# Reshaping a nanobody against a Bacteroidota monooxygenase

The target is a Bacteroidota antibiotic biosynthesis monooxygenase, possibly one domain of a larger protein. The binder, a nanobody, meets a site made of helix, strand and loop.

Target sequence: MDNQNKFTIIYSFKIFDNKDIEFIQCWKELTELIYKFEGSYGSKLHKVNDNLFIAYAQWPNKDVFNQSGNNLPKTANSLRQKMRECCVEIKKEFEMNSIVIDLLSDKQYNDI

Starting nanobody: EVQLVESGGGLVQAGGSLRLSCVASGITLSGKTLAWYRQPPGNERDWVATIRDSSTYYADSVKGRFTVSRDNAKNTLYLQMNSLEPEDTATYYCWDVGNEIWGQGTLVTVSS

The two are predicted to dock like this:
């Protein structure tokens, strides 16, 4: 029952004009460091438009999430600052304590 | 020591106006991305406005009524609030986005 213990978060990122490419690069690099050093299960970044992005992030539990940021290398500080400077607003839209049902597939039904 | 100090809050009748100020010490505001947030009683902090260089951005609920600006010579961020409504009642905070520094807040109460 691994899904019942996962902690997941949806973030929204409102981006300044012409800052989307820099935002994506900083977000990617920072997220890779968080995965490597802070015990996350990773994240997906979705583009709504050039000024709005949504991230879905997974963690083992809320305690691991709440203690994140303590083990990152010093290079993460500048990445975090650069990423935040691309954003008009960063908002934590939802905290979700479990994955109830997961029916995602990478294949269409008729391609199985 | 780095501080952001808000002032200009108070009691005002609906339809009235206030101008909030945020004076920085220990840092220079020029070149920074700066924002106003507000926390209504018993609620979470909500984004109000962001300024970067000459570009300004507003939450839908305040667009057309509030104006964010800054005076680099005075190291001060402003929020001009017009056509105030009871729903604008909140503690208002200034925020240095990149350095993640909050002010102490100034209370605005809008009476009907």
């Amino acid at each position: 029952m691994d899904n019942q213990n996962k902690f997941t978060i949806i973030y929204s990122f409102k981006i300044f004009d012409n800052k989307d490419i820099e935002f994506i690069q900083c977000w990617k690099e920072l997220t890779e460091l968080i995965y490597k050093f802070e015990g996350s299960y990773g994240s997906k970044l979705h583009k709504v438009n050039d000024n709005l992005f949504i991230a879905y992030a997974q963690w083992p539990n809320k305690d691991v999430f709440n203690q994140s940021g303590n083990n990152l290398p010093k290079t993460a500080n500048s990445l975090r600052q650069k990423m935040r400077e691309c954003c008009v607003e960063i908002k934590k839209e939802f905290e979700m304590n479990s994955i109830v049902i997961d029916l995602l597939s990478d294949k269409q039904y008729n391609d199985i | 020591e780095v501080q952001l100090v808000e002032s200009g809050g108070g009691l005002v009748q609906a339809g009235g106006s206030l101008r909030l100020s945020c004076v920085a010490s220990g840092i220079t505001l020029s070149g920074k991305t700066l924002a106003w947030y507000r926390q209504p009683p018993g609620n979470e902090r909500d984004w109000v406005a962001t300024i970067r260089d000459s570009s300004t951005y507003y939450a839908d609920s305040v667009k057309g009524r509030f104006t964010v600006s800054r005076d680099n010579a005075k190291n001060t961020l402003y929020l001009q609030m017009n056509s105030l409504e009871p729903e604008d009642t909140a503690t208002y905070y200034c925020w240095d986005v990149g350095n993640e520094i909050w002010g102490q807040g100034t209370l605005v109460t809008v009476s009907s």

Numbering runs sequentially along each chain, without an antibody scheme. The site offers a nonpolar patch, Phe16 and Val88, and a charged helix bearing Arg80, Arg84 and Glu85. All structures and outcomes here come from computation, not measurement. Each variant carries nanobody swaps and is compared with the working design, the best so far.

## 1. Trp95 to Phe

Trp95 in CDR3 only grazes target Arg84. What does Phe do there?

It brings a large predicted gain and enters the working design. Phe also grazes Arg84, but nanobody Thr33 and Asn99 add hydrogen bonds to target Glu85 and Gln81, respectively, while nanobody Arg52 loses one to Glu85's backbone. The smaller ring may let neighbors settle.

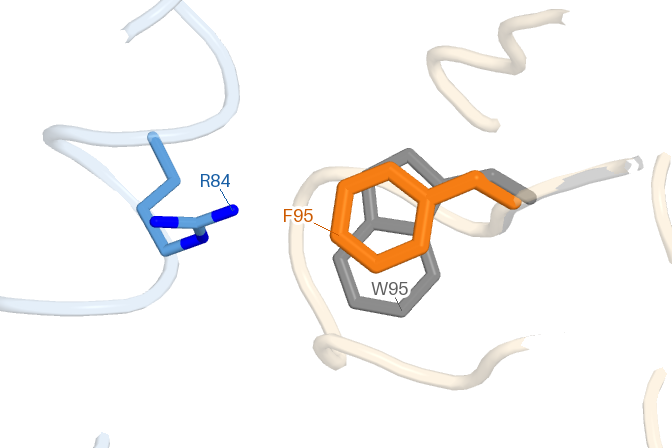
Trp95 to Phe beside Arg84, with the old side chain gray, the new orange and target residues blue. These views use one predicted model apiece and draw its polar contacts as dashes; the description keeps to bonds found in a majority of the models.

## 2. Thr50 to Asp, Gly98 to Ser

Thr50 in CDR2 lies against target Phe16 and Val88, hydrogen-bonding to Val88's backbone; Gly98 in CDR3 skims target Gln81, Arg84 and Glu85. How do Asp and Ser fare?

Predicted affinity decreases sharply, and no reliable pose emerges. Burying a charge against nonpolar residues could be costly, though either swap may be responsible.

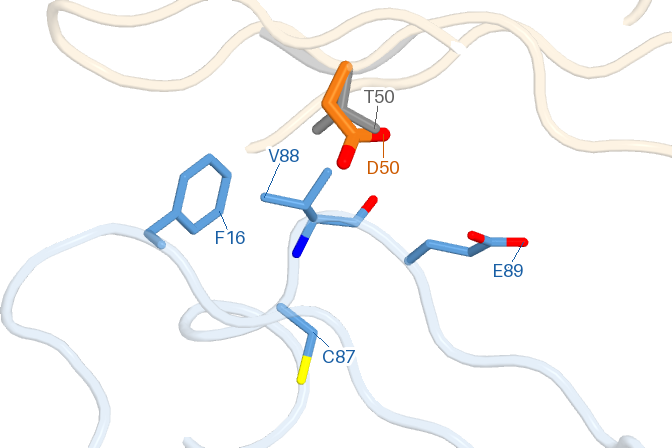
Thr50 to Asp near target Phe16, Val88 and Glu89, overlaid on the earlier pose.

## 3. Gly98 to Asp

Gly98 sits near both charges of target Arg84 and Glu85. What happens with Asp alone?

The predicted loss is large, with the binding mode uncertain. This position may lack room for a side chain or need glycine's backbone flexibility.

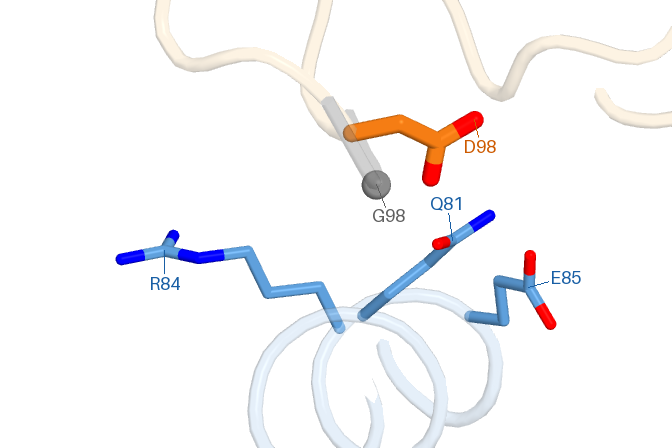
Gly98 to Asp beside target Gln81, Arg84 and Glu85.

## 4. Tyr57 to Trp

Tyr57 in CDR2 rests on target Phe16 and Val88. How does the larger Trp compare?

The predicted effect is strongly negative. Trp touches the same two residues, so the contacts leave the drop unexplained.

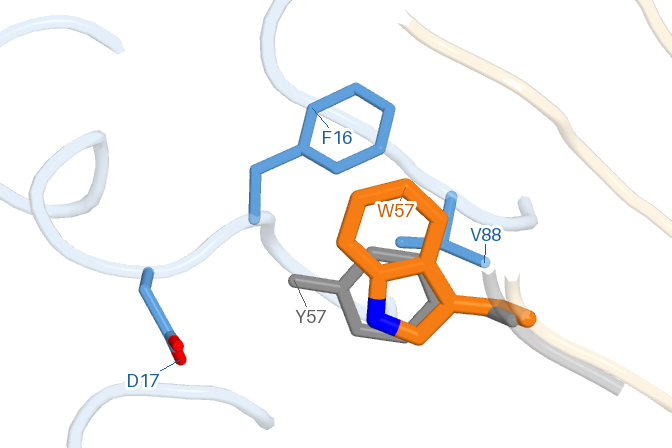
Tyr57 to Trp near target Phe16, Asp17 and Val88.

## 5. Thr50 to Ile, Arg52 to Tyr

Thr50 bonds to target Val88's backbone. Arg52 in CDR2 leans on target Phe16 and forms a salt bridge with Glu85, near the like-charged Lys19. What follows from Ile and Tyr?

A large predicted loss follows, without a dependable pose. Ile cannot make the side-chain hydrogen bond, nor Tyr the salt bridge; either could matter.

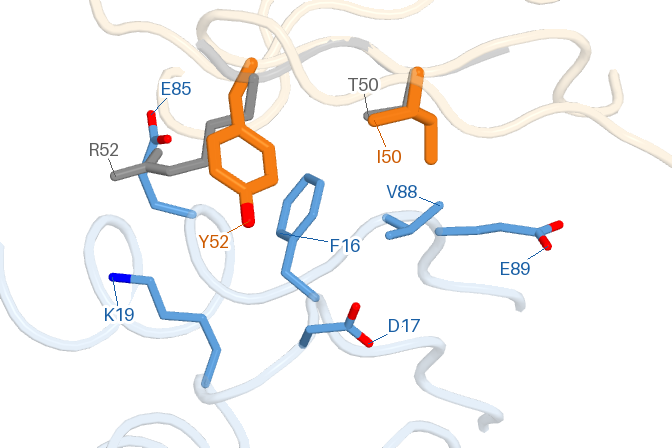
Thr50 to Ile and Arg52 to Tyr near target Phe16, Glu85 and Val88, overlaid on the earlier pose.

## 6. Thr33 to Tyr, Val97 to Tyr

Thr33 in CDR1 touches target Phe16 and hydrogen-bonds to Glu85. Val97 in CDR3 meets target Arg84 through packing and a backbone hydrogen bond. What do two tyrosines do?

Predicted affinity falls steeply, and the docking is unresolved. One or both rings may crowd these close contacts.

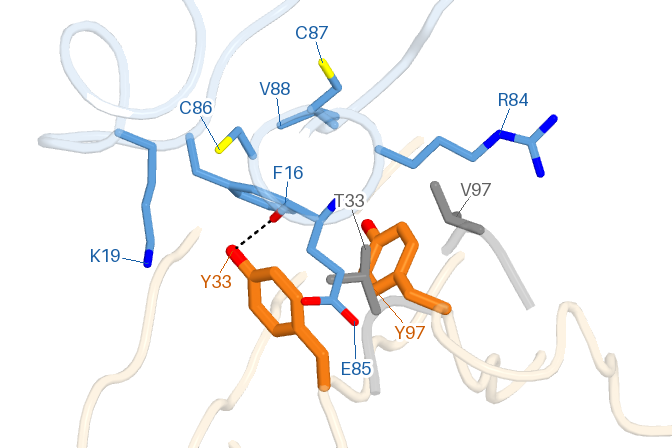
Thr33 to Tyr and Val97 to Tyr near target Phe16, Arg84 and Glu85.

## 7. Thr50 to Ile

Thr50 combines packing on target Phe16 and Val88 with its hydrogen bond. How does Ile fare alone?

The predicted loss is large, with no trustworthy pose. Ile keeps the branched shape but adds bulk and lacks the hydroxyl, suggesting that small size, the bond or both matter.

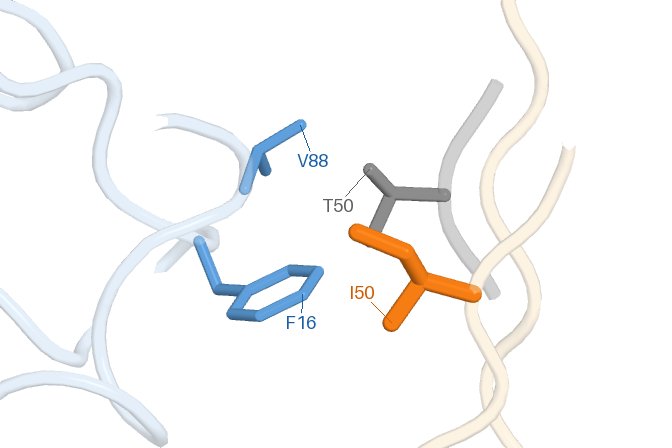
Thr50 to Ile beside target Phe16 and Val88.

## 8. Ser55 to Glu, Val97 to Ile

Ser55 in CDR2 has no consistent target contact, while Val97 lies against target Arg84. What do Glu and Ile change?

Predicted affinity increases, and both join the working design. Glu55 reaches target Phe16, despite nearby Asp17's like charge, and Ile97 keeps valine's contacts. Nanobody Thr50 leaves Phe16, and Arg52 loses its salt bridge. Extra packing from either swap may outweigh those costs.

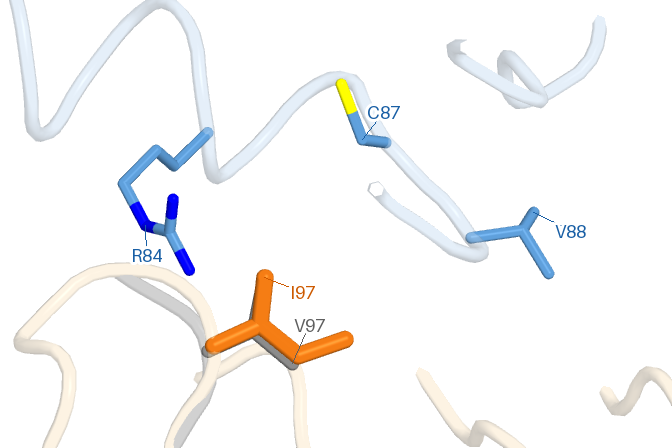
Val97 to Ile near target Arg84, Cys87 and Val88.

## 9. Tyr57 to Asp, Gly98 to Asn

Tyr57 covers target Phe16 and Val88, and Gly98 brushes the target helix. How do Asp and Asn compare?

The predicted effect is heavily negative, with no convincing placement. Lost aromatic packing, strain at position 98 or both could explain it.

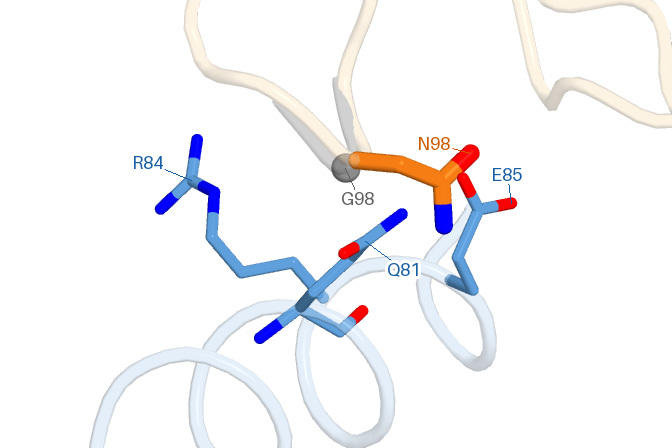
Gly98 to Asn near target Gln81, Arg84 and Glu85, overlaid on the earlier pose.

## 10. Phe95 to Trp

Phe95 makes only glancing contact with target Arg84. What does restoring Trp do in this background?

It causes a large predicted loss and leaves the pose uncertain. This mirrors the first variant, suggesting that the bulkier ring fits poorly.

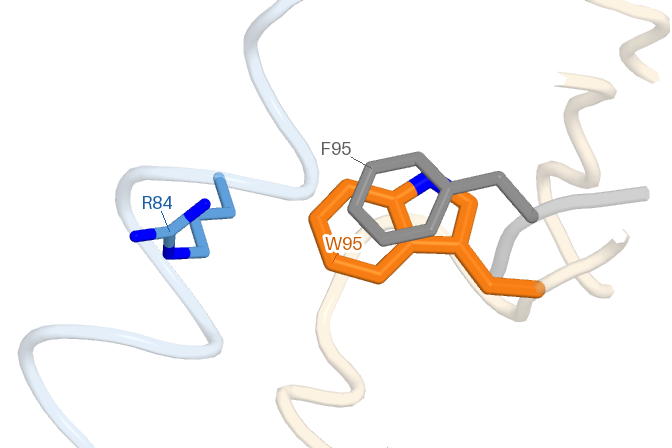
Phe95 to Trp beside target Arg84.

## 11. Arg52 to His, Phe95 to Tyr

Arg52 now touches target Phe16 and bonds to Glu85's backbone, still near Lys19; Phe95 grazes target Arg84. What comes of His and Tyr?

Predicted affinity is essentially unchanged, so the working design stands. His52 keeps only the Phe16 contact, shedding both the bond and the like-charge pairing, while Tyr95 hydrogen-bonds to Arg84. These changes may offset each other.

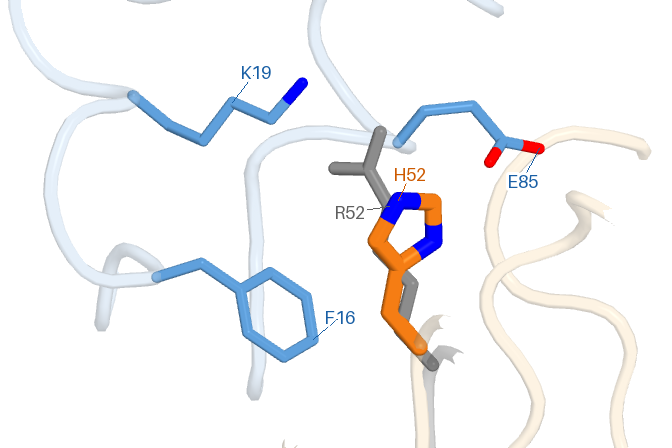
Arg52 to His near target Phe16, Lys19 and Glu85.

## 12. Thr50 to Tyr, Glu100 to Tyr

Thr50 bonds to target Val88, and Glu100 in CDR3 forms salt bridges with target Arg80 and Arg84. How does Tyr do at both?

The variant shows a large predicted loss and no reliable pose. Crowding at position 50 and lost charge pairing at 100 are both plausible causes.

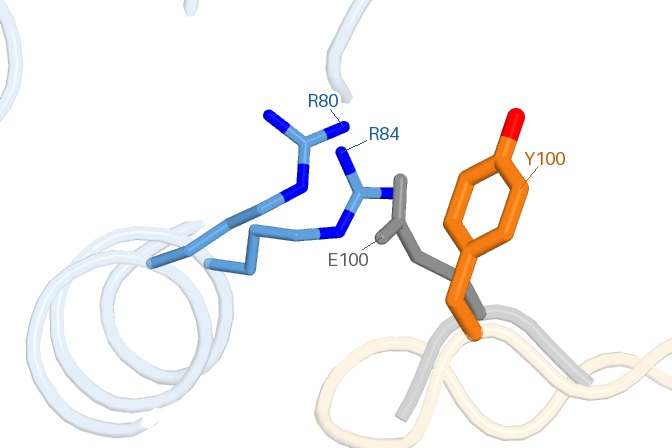
Glu100 to Tyr near target Arg80 and Arg84, overlaid on the earlier pose.

## 13. Arg52 to Tyr, Gly98 to Lys

Arg52 contacts target Phe16 and Glu85, and Gly98 also borders Glu85. What is the effect of Tyr and Lys?

Predicted affinity drops sharply, with the docking unsettled. Every Gly98 replacement so far accompanies a loss, whatever its charge, hinting at a shape constraint, though Tyr52 may contribute.

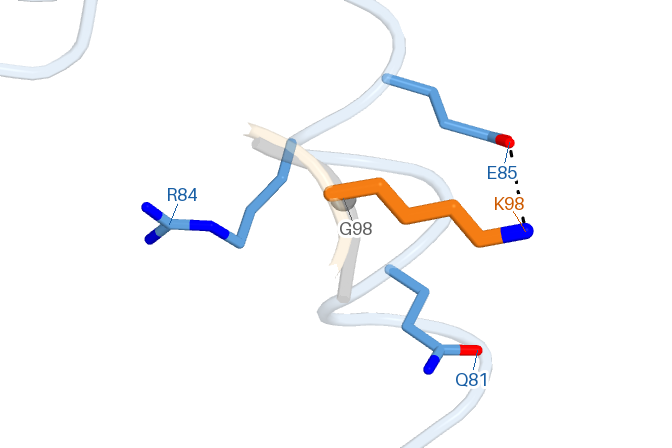
Gly98 to Lys beside target Gln81, Arg84 and Glu85.

## 14. Tyr57 to Trp, Asn99 to Phe

Tyr57 rests on target Phe16 and Val88; Asn99 in CDR3 hydrogen-bonds to target Gln81. How do Trp and Phe fare together?

They give a predicted gain and enter the working design. Trp57 now also reaches target Lys14 and Asn51, and Phe99 lies against Gln81. Nanobody Thr50 regains Phe16, while Glu55 touches target Asp17 and bonds to its backbone. Broader packing may help, but Trp57 alone fared poorly earlier, so the difference could come from Phe99 or the intervening Glu55 and Ile97.

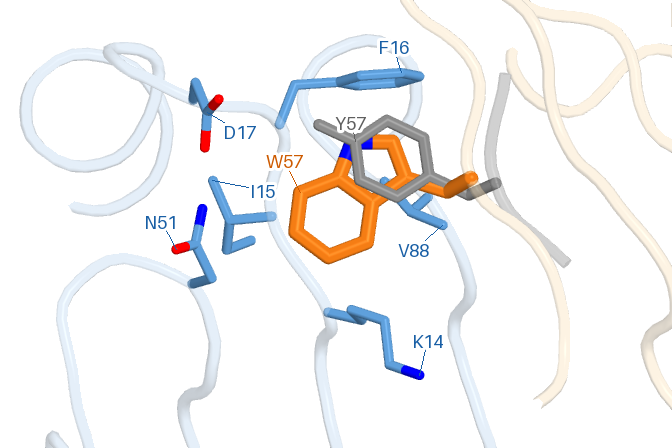
Tyr57 to Trp near target Lys14, Phe16, Asn51 and Val88.

## 15. Phe99 to Tyr, Glu100 to Gln

Phe99 touches target Gln81, and Glu100 pairs with target Arg80 and Arg84. What do Tyr and Gln do?

The predicted effect is strongly negative, without a credible pose. Gln preserves size but removes charge, making lost salt bridges a likely cause, although Tyr99 is untested alone.

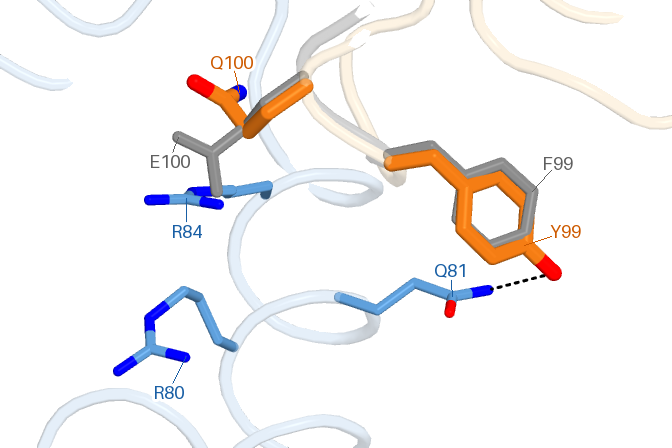
Phe99 to Tyr and Glu100 to Gln near target Arg80, Gln81 and Arg84.

## 16. Arg52 to Trp, Glu55 to Ala

Arg52 and Glu55 both touch target Phe16, and bond to the backbones of target Glu85 and Asp17, respectively. How do Trp and Ala compare?

A large predicted loss results, and placement is uncertain. Trp may be too bulky, or Ala too short to keep glutamate's contacts.

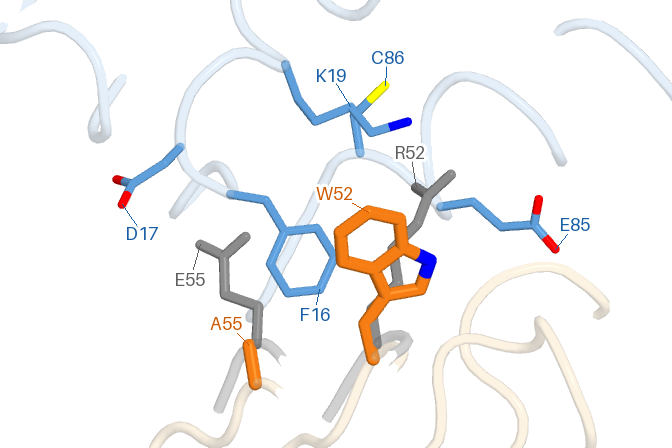
Arg52 to Trp and Glu55 to Ala near target Phe16, Asp17 and Glu85.

## What this target wants

The best design is variant 14, carrying Glu55, Trp57, Phe95, Ile97 and Phe99, with a confidently modelled interface and a large predicted gain over the start.

Final nanobody: EVQLVESGGGLVQAGGSLRLSCVASGITLSGKTLAWYRQPPGNERDWVATIRDSETWYADSVKGRFTVSRDNAKNTLYLQMNSLEPEDTATYYCFDIGFEIWGQGTLVTVSS

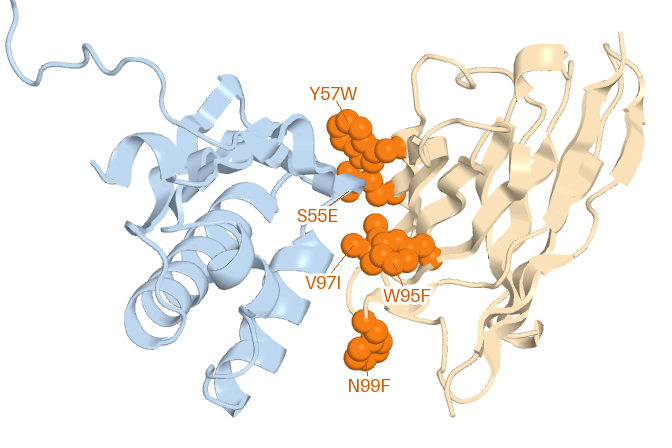
The final complex, with the target pale blue, the nanobody pale orange and changed side chains as orange spheres.

The predictions favor surrounding target Phe16 with nanobody Thr33, Thr50, Arg52, Glu55 and an aromatic ring at 57, while framework Trp47 covers target Val88 and Glu89. Position 50 appears to need threonine's small size or its bond to Val88's backbone. Trp57 comes out ahead only alongside other swaps.

Along the target helix, they favor a branched aliphatic residue at nanobody position 97 against Arg84, Phe99 against Gln81, and a negative charge at 100 facing Arg80 and Arg84. Position 95 suits a single ring, and 98 glycine.

Single swaps argue against Ile50, Trp95 and Asp98. Paired swaps suggest, less firmly, avoiding large rings at 33, 50, 52 and 97, other side chains at 98, and loss of the charge at 100.